Mutating an antibody Fv against a DUF3253 domain-containing protein

The antibody covers a mostly helical surface of its target, a DUF3253 domain-containing protein. A hydrophobic patch lies between the N-terminus of the target sequence and an acidic loop. All structures and binding changes here are computed predictions, not laboratory measurements.

Target sequence: MIRHLLAQRRPEQSICPSEVARALSDDAAVWRSLMPQVRTVAAAAAGRGLVRITQQGRTVDPATARGPIRLMRGPHFD

Starting Fv: VH: QVQLVQSGAEVRKPGASVKVSCKASGDTLTNYFVSWVRQAPGQGLEWMGSIFVGEGFTAYAQKFQGRVTITADESTSTAYMELSSLRSEDTAIYYCARGGKIGSYFDSWGKGTLVTVSS VL: DIQMTQSPSTLSASIGDRVTITCRASEGIDNKLAWYQQKPGKAPKLLIYKASTLQSGAPSRFSGSGSGTDFTLTISSLQPDDFATYYCQQYNSLPVTFGGGTKLEIK

Predicted complex (target, then binder):
Amino acid sequence: MIRHLLAQRRPEQSICPSEVARALSDDAAVWRSLMPQVRTVAAAAAGRGLVRITQQGRTVDPATARGPIRLMRGPHFD
Amino acid sequence: QVQLVQSGAEVRKPGASVKVSCKASGDTLTNYFVSWVRQAPGQGLEWMGSIFVGEGFTAYAQKFQGRVTITADESTSTAYMELSSLRSEDTAIYYCARGGKIGSYFDSWGKGTLVTVSS
Amino acid sequence: DIQMTQSPSTLSASIGDRVTITCRASEGIDNKLAWYQQKPGKAPKLLIYKASTLQSGAPSRFSGSGSGTDFTLTISSLQPDDFATYYCQQYNSLPVTFGGGTKLEIK
Repeated sequence: MIRHLLAQRRPEQSICPSEVARALSDDAAVWRSLMPQVRTVAAAAAGRGLVRITQQGRTVDPATARGPIRLMRGPHFD
Repeated sequence: QVQLVQSGAEVRKPGASVKVSCKASGDTLTNYFVSWVRQAPGQGLEWMGSIFVGEGFTAYAQKFQGRVTITADESTSTAYMELSSLRSEDTAIYYCARGGKIGSYFDSWGKGTLVTVSS
Repeated sequence: DIQMTQSPSTLSASIGDRVTITCRASEGIDNKLAWYQQKPGKAPKLLIYKASTLQSGAPSRFSGSGSGTDFTLTISSLQPDDFATYYCQQYNSLPVTFGGGTKLEIK
């Protein structure tokens, strides 16, 4: 899902974790409950270089970042 | 048309675990959800959980939370369902089915795997 | 959880009959309702989704209608191949739930 949504965007564009969750389920209670999994999957993908996790345009460490994050294509995305 | 090929029938004793596989043939499971639905003899259909194969997002029916684990291997287009702490009432045909979201209708179904739990 | 109530549980009919099977949701599900046909020893087969959209390859004698809580599956002229059990399924919320089924038998 993360890979699919980022592929639909231009390389410089980002998505938020809630866009991923809403793509997994139409039910608001369900997609909100998926938010922790979205963050865990994004962190694993970031460790593989498939995704970059950013705040205010800067790459951040998902283990220490606090507050809203964005997801972007990583250096190994292709 | 995708074909979902399931593993063969299983016999288990109460307290054991069982793991059933579901392999896609003729198409891939990328960007699709695989769901597990069971049917006890002479009974209706019951959803157990779903997985998004590519990234492993899962959701489980609360009834099975803690006993069911659904996994997938994107490279082999195979999904798995493991049910632990088996009881006689877990005797059923277990189907895998393909859908478009967590909480969707199912446009393709495997042929089913009979799991028999008896002492 | 959303309960799906099908009626009748068993229906006897003759070839050529017009058959109607009903499904009622315990709360509104918009049009997020599917119908399946299941023959003995076989997996369910999708007939209808979005309450009224016929699945590709399903016979045109099948139709679905309804929205909200009350839904129907209609077979305009019953054929020998249609003797089976029919299930409705809601997919508006999790857990997705199925009706108890309607067994359609030869009269």

HC and LC mark the antibody's heavy and light chains, each numbered sequentially, and residues without a chain label belong to the target. At the start, HC Phe33, HC Phe52, HC Phe57 and HC Ile102 gather around Leu24. HC Glu55 hydrogen-bonds to the N-terminal backbone, while salt bridges join HC Glu74 to Arg3 and HC Lys101 to Asp26. Each candidate is built on and compared with the reference, the best design so far.

The first candidate changes LC serine 93 to tyrosine, and the predicted effect on binding is very unfavorable. The CDR-L3 serine only grazes Asp27, yet with tyrosine the antibody has no reliable placement on the target. The ring may be too bulky beside the acidic loop.

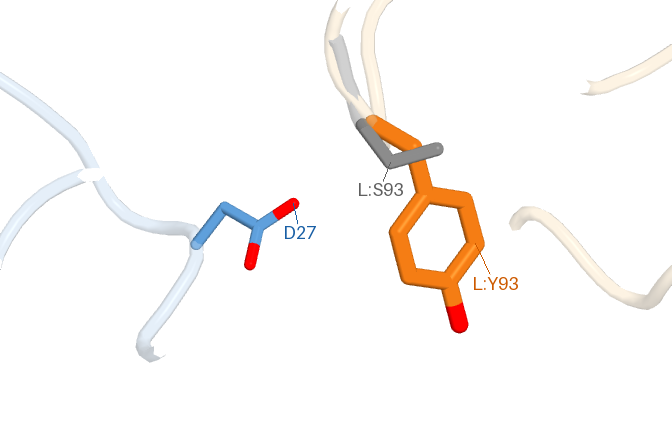
LC serine 93 to tyrosine near Asp27, overlaid on the reference pose, with the old side chain gray, the new one orange and target residues blue. Throughout, dashed lines are the polar contacts of just the one model drawn; only those that persist from model to model count as bonds in the text.

With HC glycine 54 changed to arginine, affinity is expected to decrease. The CDR-H2 glycine just reaches Arg3, whereas the new arginine lies against it, and the two positive charges probably repel. HC Ile102 also loses its packing against Leu24, which HC Lys101 now contacts.

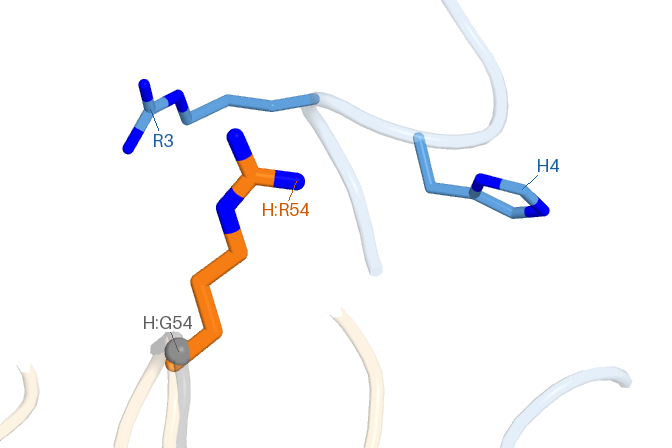
HC glycine 54 to arginine, with Arg3 and His4.

The modelled outcome of HC threonine 58 to isoleucine plus HC lysine 101 to tyrosine is a large loss of binding. In the reference, the threonine's backbone bonds to Gln37 and the CDR-H3 lysine pairs with Asp26. The candidate gives no dependable complex. Losing the salt bridge is a plausible cause, but the two mutations cannot be separated.

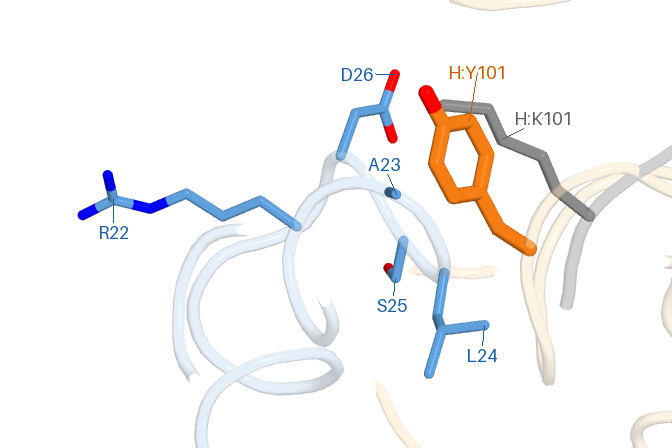
HC lysine 101 to tyrosine, with the target stretch from Arg22 to Asp26.

When LC leucine 94 to glutamate is introduced into the reference, predicted binding declines sharply. The CDR-L3 leucine rests on Val30, and with glutamate the binding arrangement becomes uncertain. A carboxylate is probably a poor partner for valine, especially near an acidic loop.

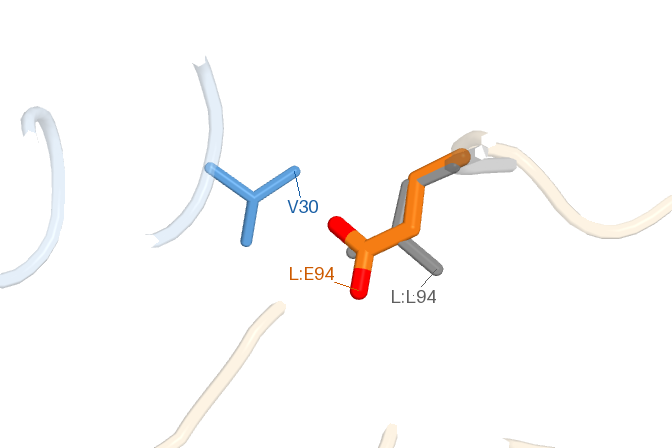
LC leucine 94 to glutamate beside Val30, overlaid on the reference pose.

For HC glycine 54 to histidine with LC serine 93 to threonine, the computed effect is unfavorable. The histidine keeps no steady contact where glycine brushed Arg3, and the threonine grazes Asp27 as serine did. Packing on Leu24 again passes from HC Ile102 to HC Lys101, and the LC Leu94 backbone gains a hydrogen bond to Asp27. The resemblance to the arginine candidate points toward HC position 54, without isolating it.

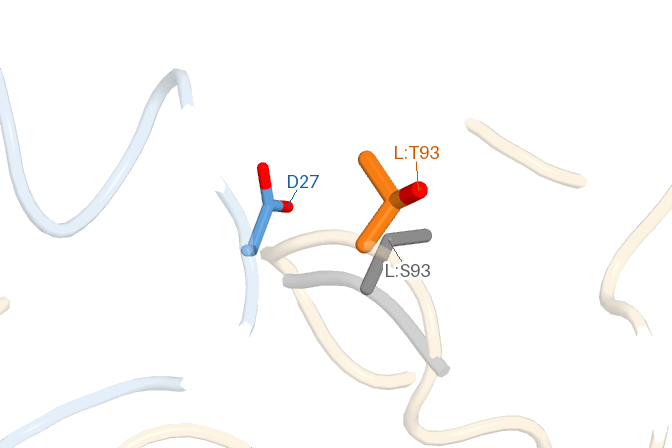
LC serine 93 to threonine, with Asp27.

If LC asparagine 92 is changed to tyrosine, affinity is expected to stay about the same. Both residues only skim Asp27, which suggests that this CDR-L3 position is peripheral. HC Lys101 gains contact with Leu24 to no evident benefit, and the starting design remains the reference.

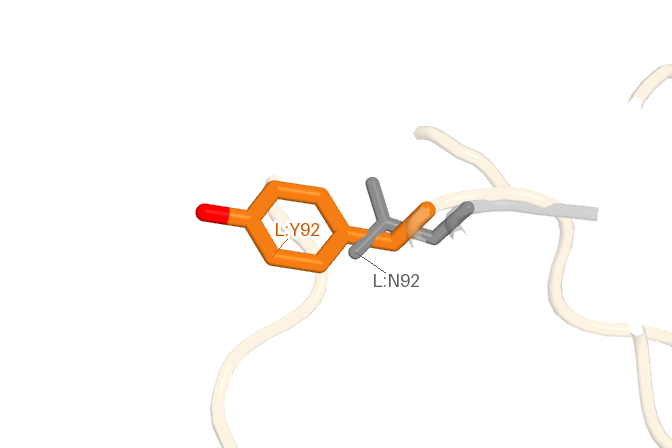
LC asparagine 92 to tyrosine, with no target residue near enough to draw.

The predicted result of HC phenylalanine 57 to threonine is a severe loss of binding. This CDR-H2 ring sits among Ile2, Val20, Leu24, Gln37, Val38 and Val41. Threonine is probably too small and polar to fill that largely hydrophobic site, and no convincing complex emerges.

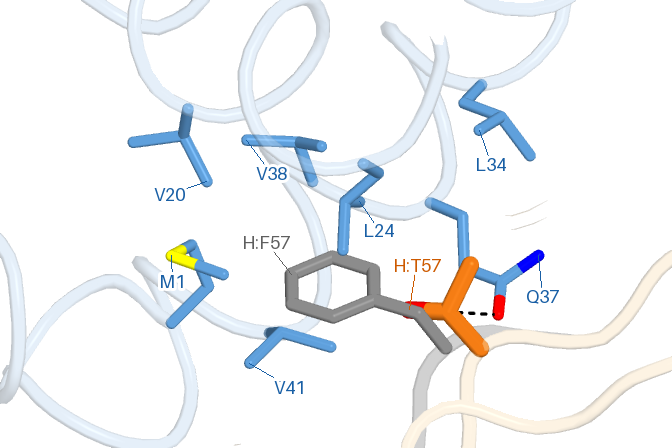
HC phenylalanine 57 to threonine, with target residues including Val20, Leu24, Val38 and Val41.

When HC glycine 56 to alanine and HC lysine 101 to arginine enter together, modelled binding falls steeply. The glycine lightly touches Gln37 and the lysine pairs with Asp26, but their replacements cannot be placed with confidence. Both look conservative, yet alanine restricts the backbone and arginine changes the geometry of the charge, so either could be responsible.

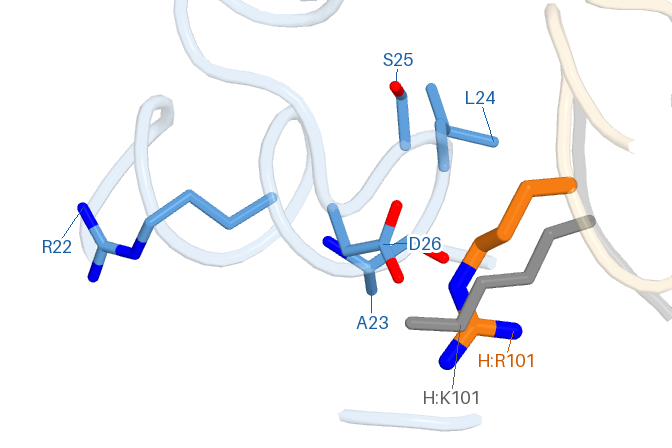
HC lysine 101 to arginine, with Arg22 through Asp26.

Changing HC threonine 58 to histidine has a favorable predicted effect on binding. Both residues hydrogen-bond to Gln37 through the CDR-H2 backbone, so the contacts do not explain the gain. This candidate becomes the reference.

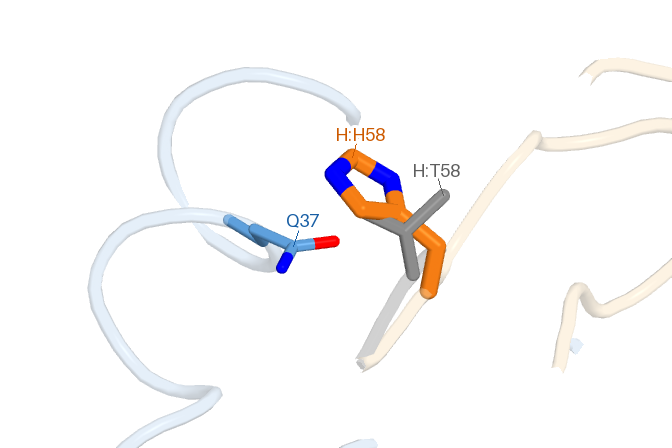
HC threonine 58 to histidine, with Gln37.

With HC glutamate 55 to phenylalanine and LC leucine 94 to valine, affinity is expected to drop greatly. The glutamate bonds to the backbone of Met1, Ile2 and Arg3 and lies against Val41, while the leucine covers Val30. The candidate finds no clear binding position. A carboxylate suits the exposed amide groups at the start of a helix, and phenylalanine cannot replace those bonds, which makes it the likelier cause.

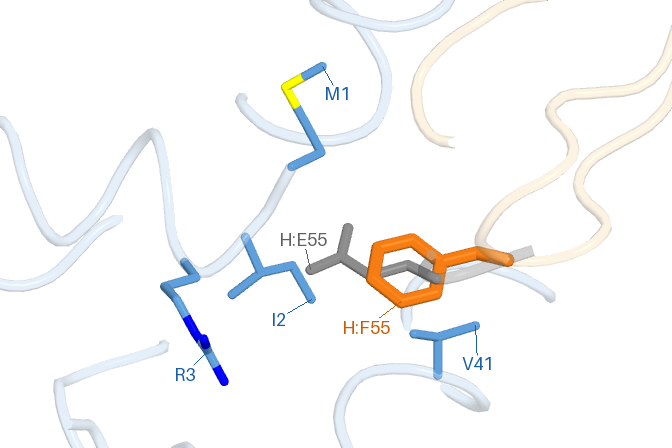
HC glutamate 55 to phenylalanine, with Met1, Ile2, Arg3 and Val41.

The computed outcome of HC phenylalanine 57 to arginine is a large loss of binding. The reference ring fills the hydrophobic patch and now also reaches Met1, whereas arginine yields no trustworthy placement. Burying a charge among these side chains is probably costly.

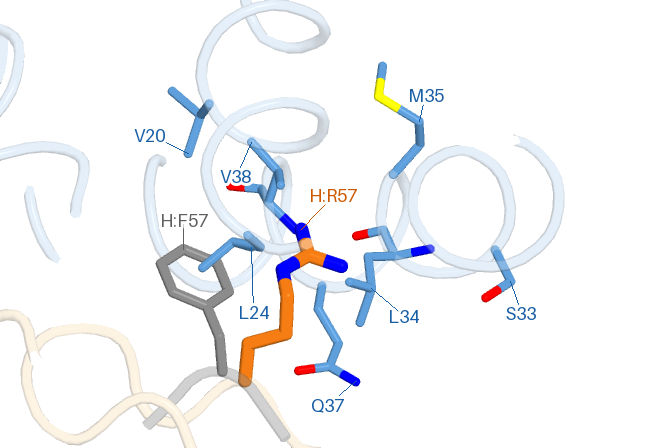
HC phenylalanine 57 to arginine, overlaid on the reference pose, with Val20, Leu24, Leu34, Gln37 and neighbors.

When HC glutamate 55 to arginine and HC phenylalanine 57 to tyrosine are introduced, predicted binding declines drastically. A well-defined grip on the N-terminus and the hydrophobic patch gives way to an uncertain complex. Arginine reverses the charge at the helix start, and tyrosine may push a hydroxyl into nonpolar surroundings. Their separate costs are unknown.

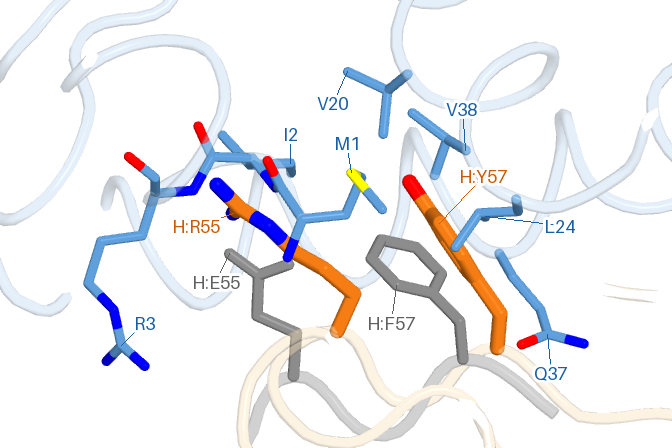
HC glutamate 55 to arginine and HC phenylalanine 57 to tyrosine, overlaid on the reference pose, with Met1 to Arg3, Val20, Leu24, Gln37 and Val38.

For HC asparagine 31 to leucine, the modelled effect on binding is favorable. The CDR-H1 asparagine touches His4 and hydrogen-bonds to it. Leucine gives up that bond but contacts both His4 and Met1, plausibly extending the hydrophobic interface. HC His58 also gains packing and a further hydrogen bond with Gln37, which may contribute. The mutation is carried forward.

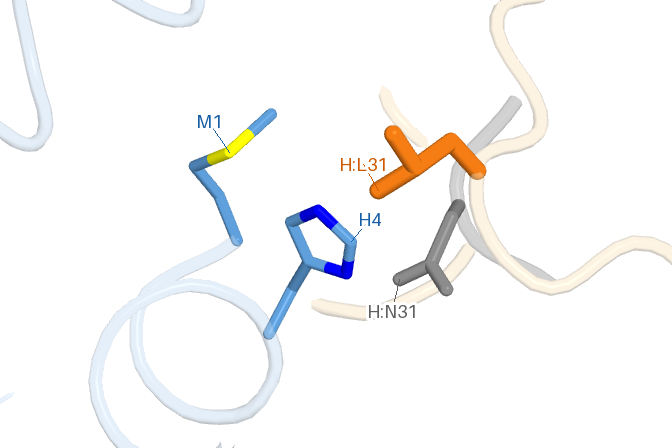
HC asparagine 31 to leucine, with Met1 and His4.

If HC leucine 31 is changed to alanine, affinity is expected to decrease. The contacts with Met1 and His4 disappear and nothing steady replaces them, presumably because a methyl group cannot reach. Leucine stays.

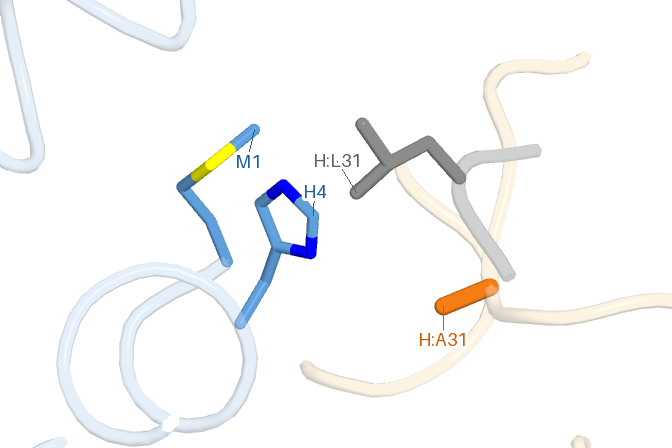
HC leucine 31 to alanine, with Met1 and His4.

The predicted outcome of HC histidine 58 to tyrosine with LC leucine 94 to valine is an improvement in binding. Tyrosine keeps the backbone bond and packing with Gln37, though it lacks histidine's additional hydrogen bond. Valine, like the reference leucine, touches Val30 and bonds through its backbone to Asp27. The contacts offer no clear reason for the gain, and neither mutation can be credited alone. Both enter the reference.

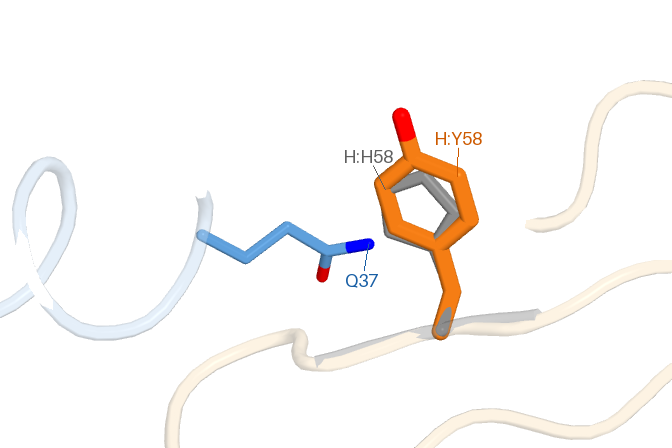
HC histidine 58 to tyrosine, with Gln37.

When HC glycine 56 to leucine and HC tyrosine 58 to aspartate are introduced, computed binding declines sharply. Both original residues lie by Gln37, the glycine only just touching it, and the candidate has no reliable placement. Leucine may strain or crowd the loop, while aspartate exchanges a broad ring for a short charged group.

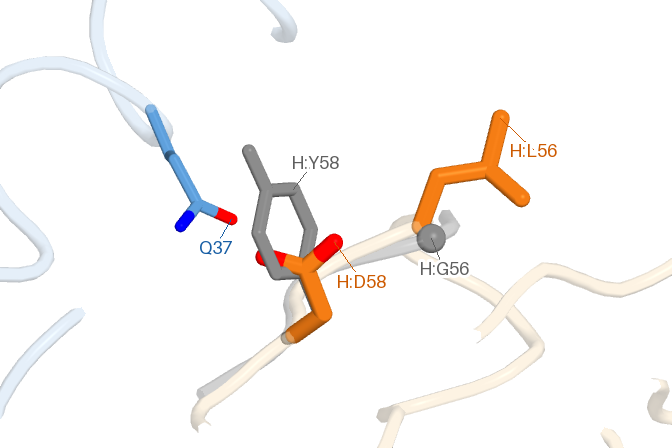
HC glycine 56 to leucine and HC tyrosine 58 to aspartate near Gln37, overlaid on the reference pose.

Changing HC phenylalanine 57 to methionine has an unfavorable predicted effect. Methionine holds on to Leu24, Gln37, Val38 and Val41 but loses Met1, Ile2 and Val20. The penalty is milder than with threonine or arginine, suggesting that hydrophobicity preserves part of the fit and the ring's shape supplies the rest.

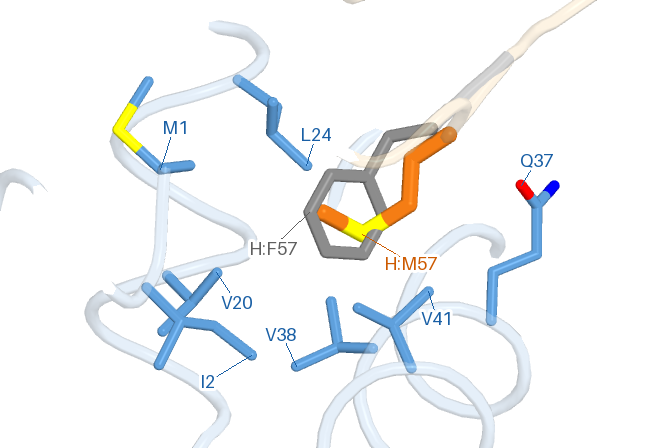
HC phenylalanine 57 to methionine, with Met1, Ile2, Val20, Leu24, Gln37, Val38 and Val41.

With HC phenylalanine 33 to asparagine and HC isoleucine 102 to valine, affinity is expected to fall greatly. The CDR-H1 ring covers Met1 and Leu24, and the CDR-H3 isoleucine bonds through its backbone to Leu24 and Ser25. The candidate gives no well-defined complex. Valine could in principle keep those bonds, so the missing ring is the likelier cause, though it is not tested alone.

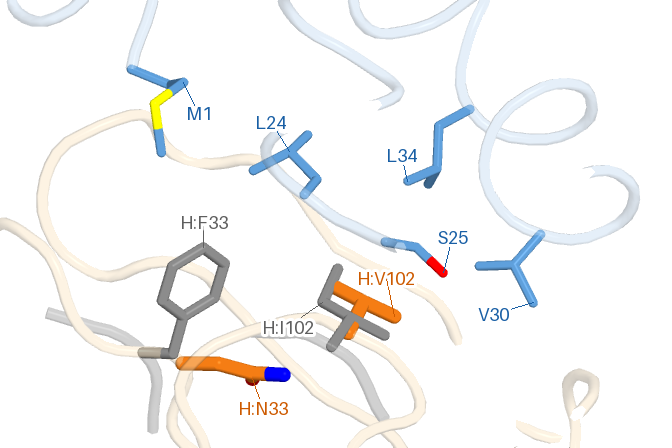
HC phenylalanine 33 to asparagine and HC isoleucine 102 to valine, with Met1, Leu24, Ser25, Val30 and Leu34.

The best design overall carries HC asparagine 31 to leucine, HC threonine 58 to tyrosine and LC leucine 94 to valine. It is predicted to bind far better than the starting Fv, with a confidently modelled interface.

Final Fv: VH: QVQLVQSGAEVRKPGASVKVSCKASGDTLTLYFVSWVRQAPGQGLEWMGSIFVGEGFYAYAQKFQGRVTITADESTSTAYMELSSLRSEDTAIYYCARGGKIGSYFDSWGKGTLVTVSS VL: DIQMTQSPSTLSASIGDRVTITCRASEGIDNKLAWYQQKPGKAPKLLIYKASTLQSGAPSRFSGSGSGTDFTLTISSLQPDDFATYYCQQYNSVPVTFGGGTKLEIK

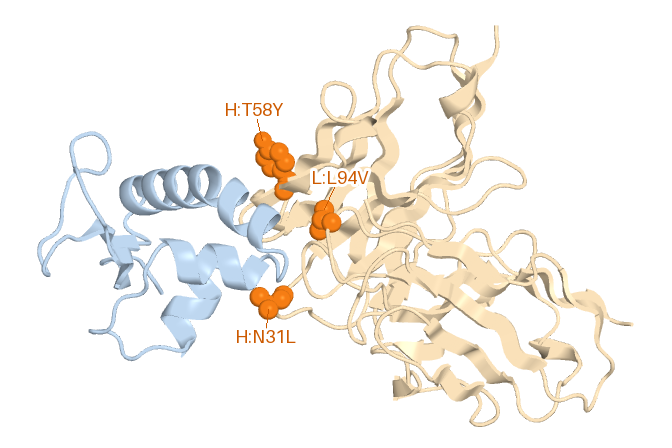
The whole final complex, with the target pale blue, the antibody pale orange and the side chains that differ from the start as orange spheres.

The predictions favor an interface built around CDR-H2. HC Phe57 fills the hydrophobic patch, HC Glu55 accepts hydrogen bonds from the N-terminal backbone, and a ring at HC position 58 sits beside Gln37. HC Phe33 and HC Phe52 cover Met1 and Leu24, and HC position 31 does best with a nonpolar side chain long enough to reach Met1 and His4. Around this core, the best design keeps the salt bridges of HC Glu74 and HC Lys101, the backbone bonds of HC Ile102, and an aliphatic residue at LC position 94 against Val30.

They disfavor replacing HC Phe57, particularly with a small polar or charged residue, placing a positive charge beside Arg3, putting an acid at LC position 94, or adding a large ring at LC position 93. Keeping HC Phe33, HC Gly54, HC Glu55, HC Gly56 and HC Lys101 also looks safest, although most of that evidence comes from paired mutations.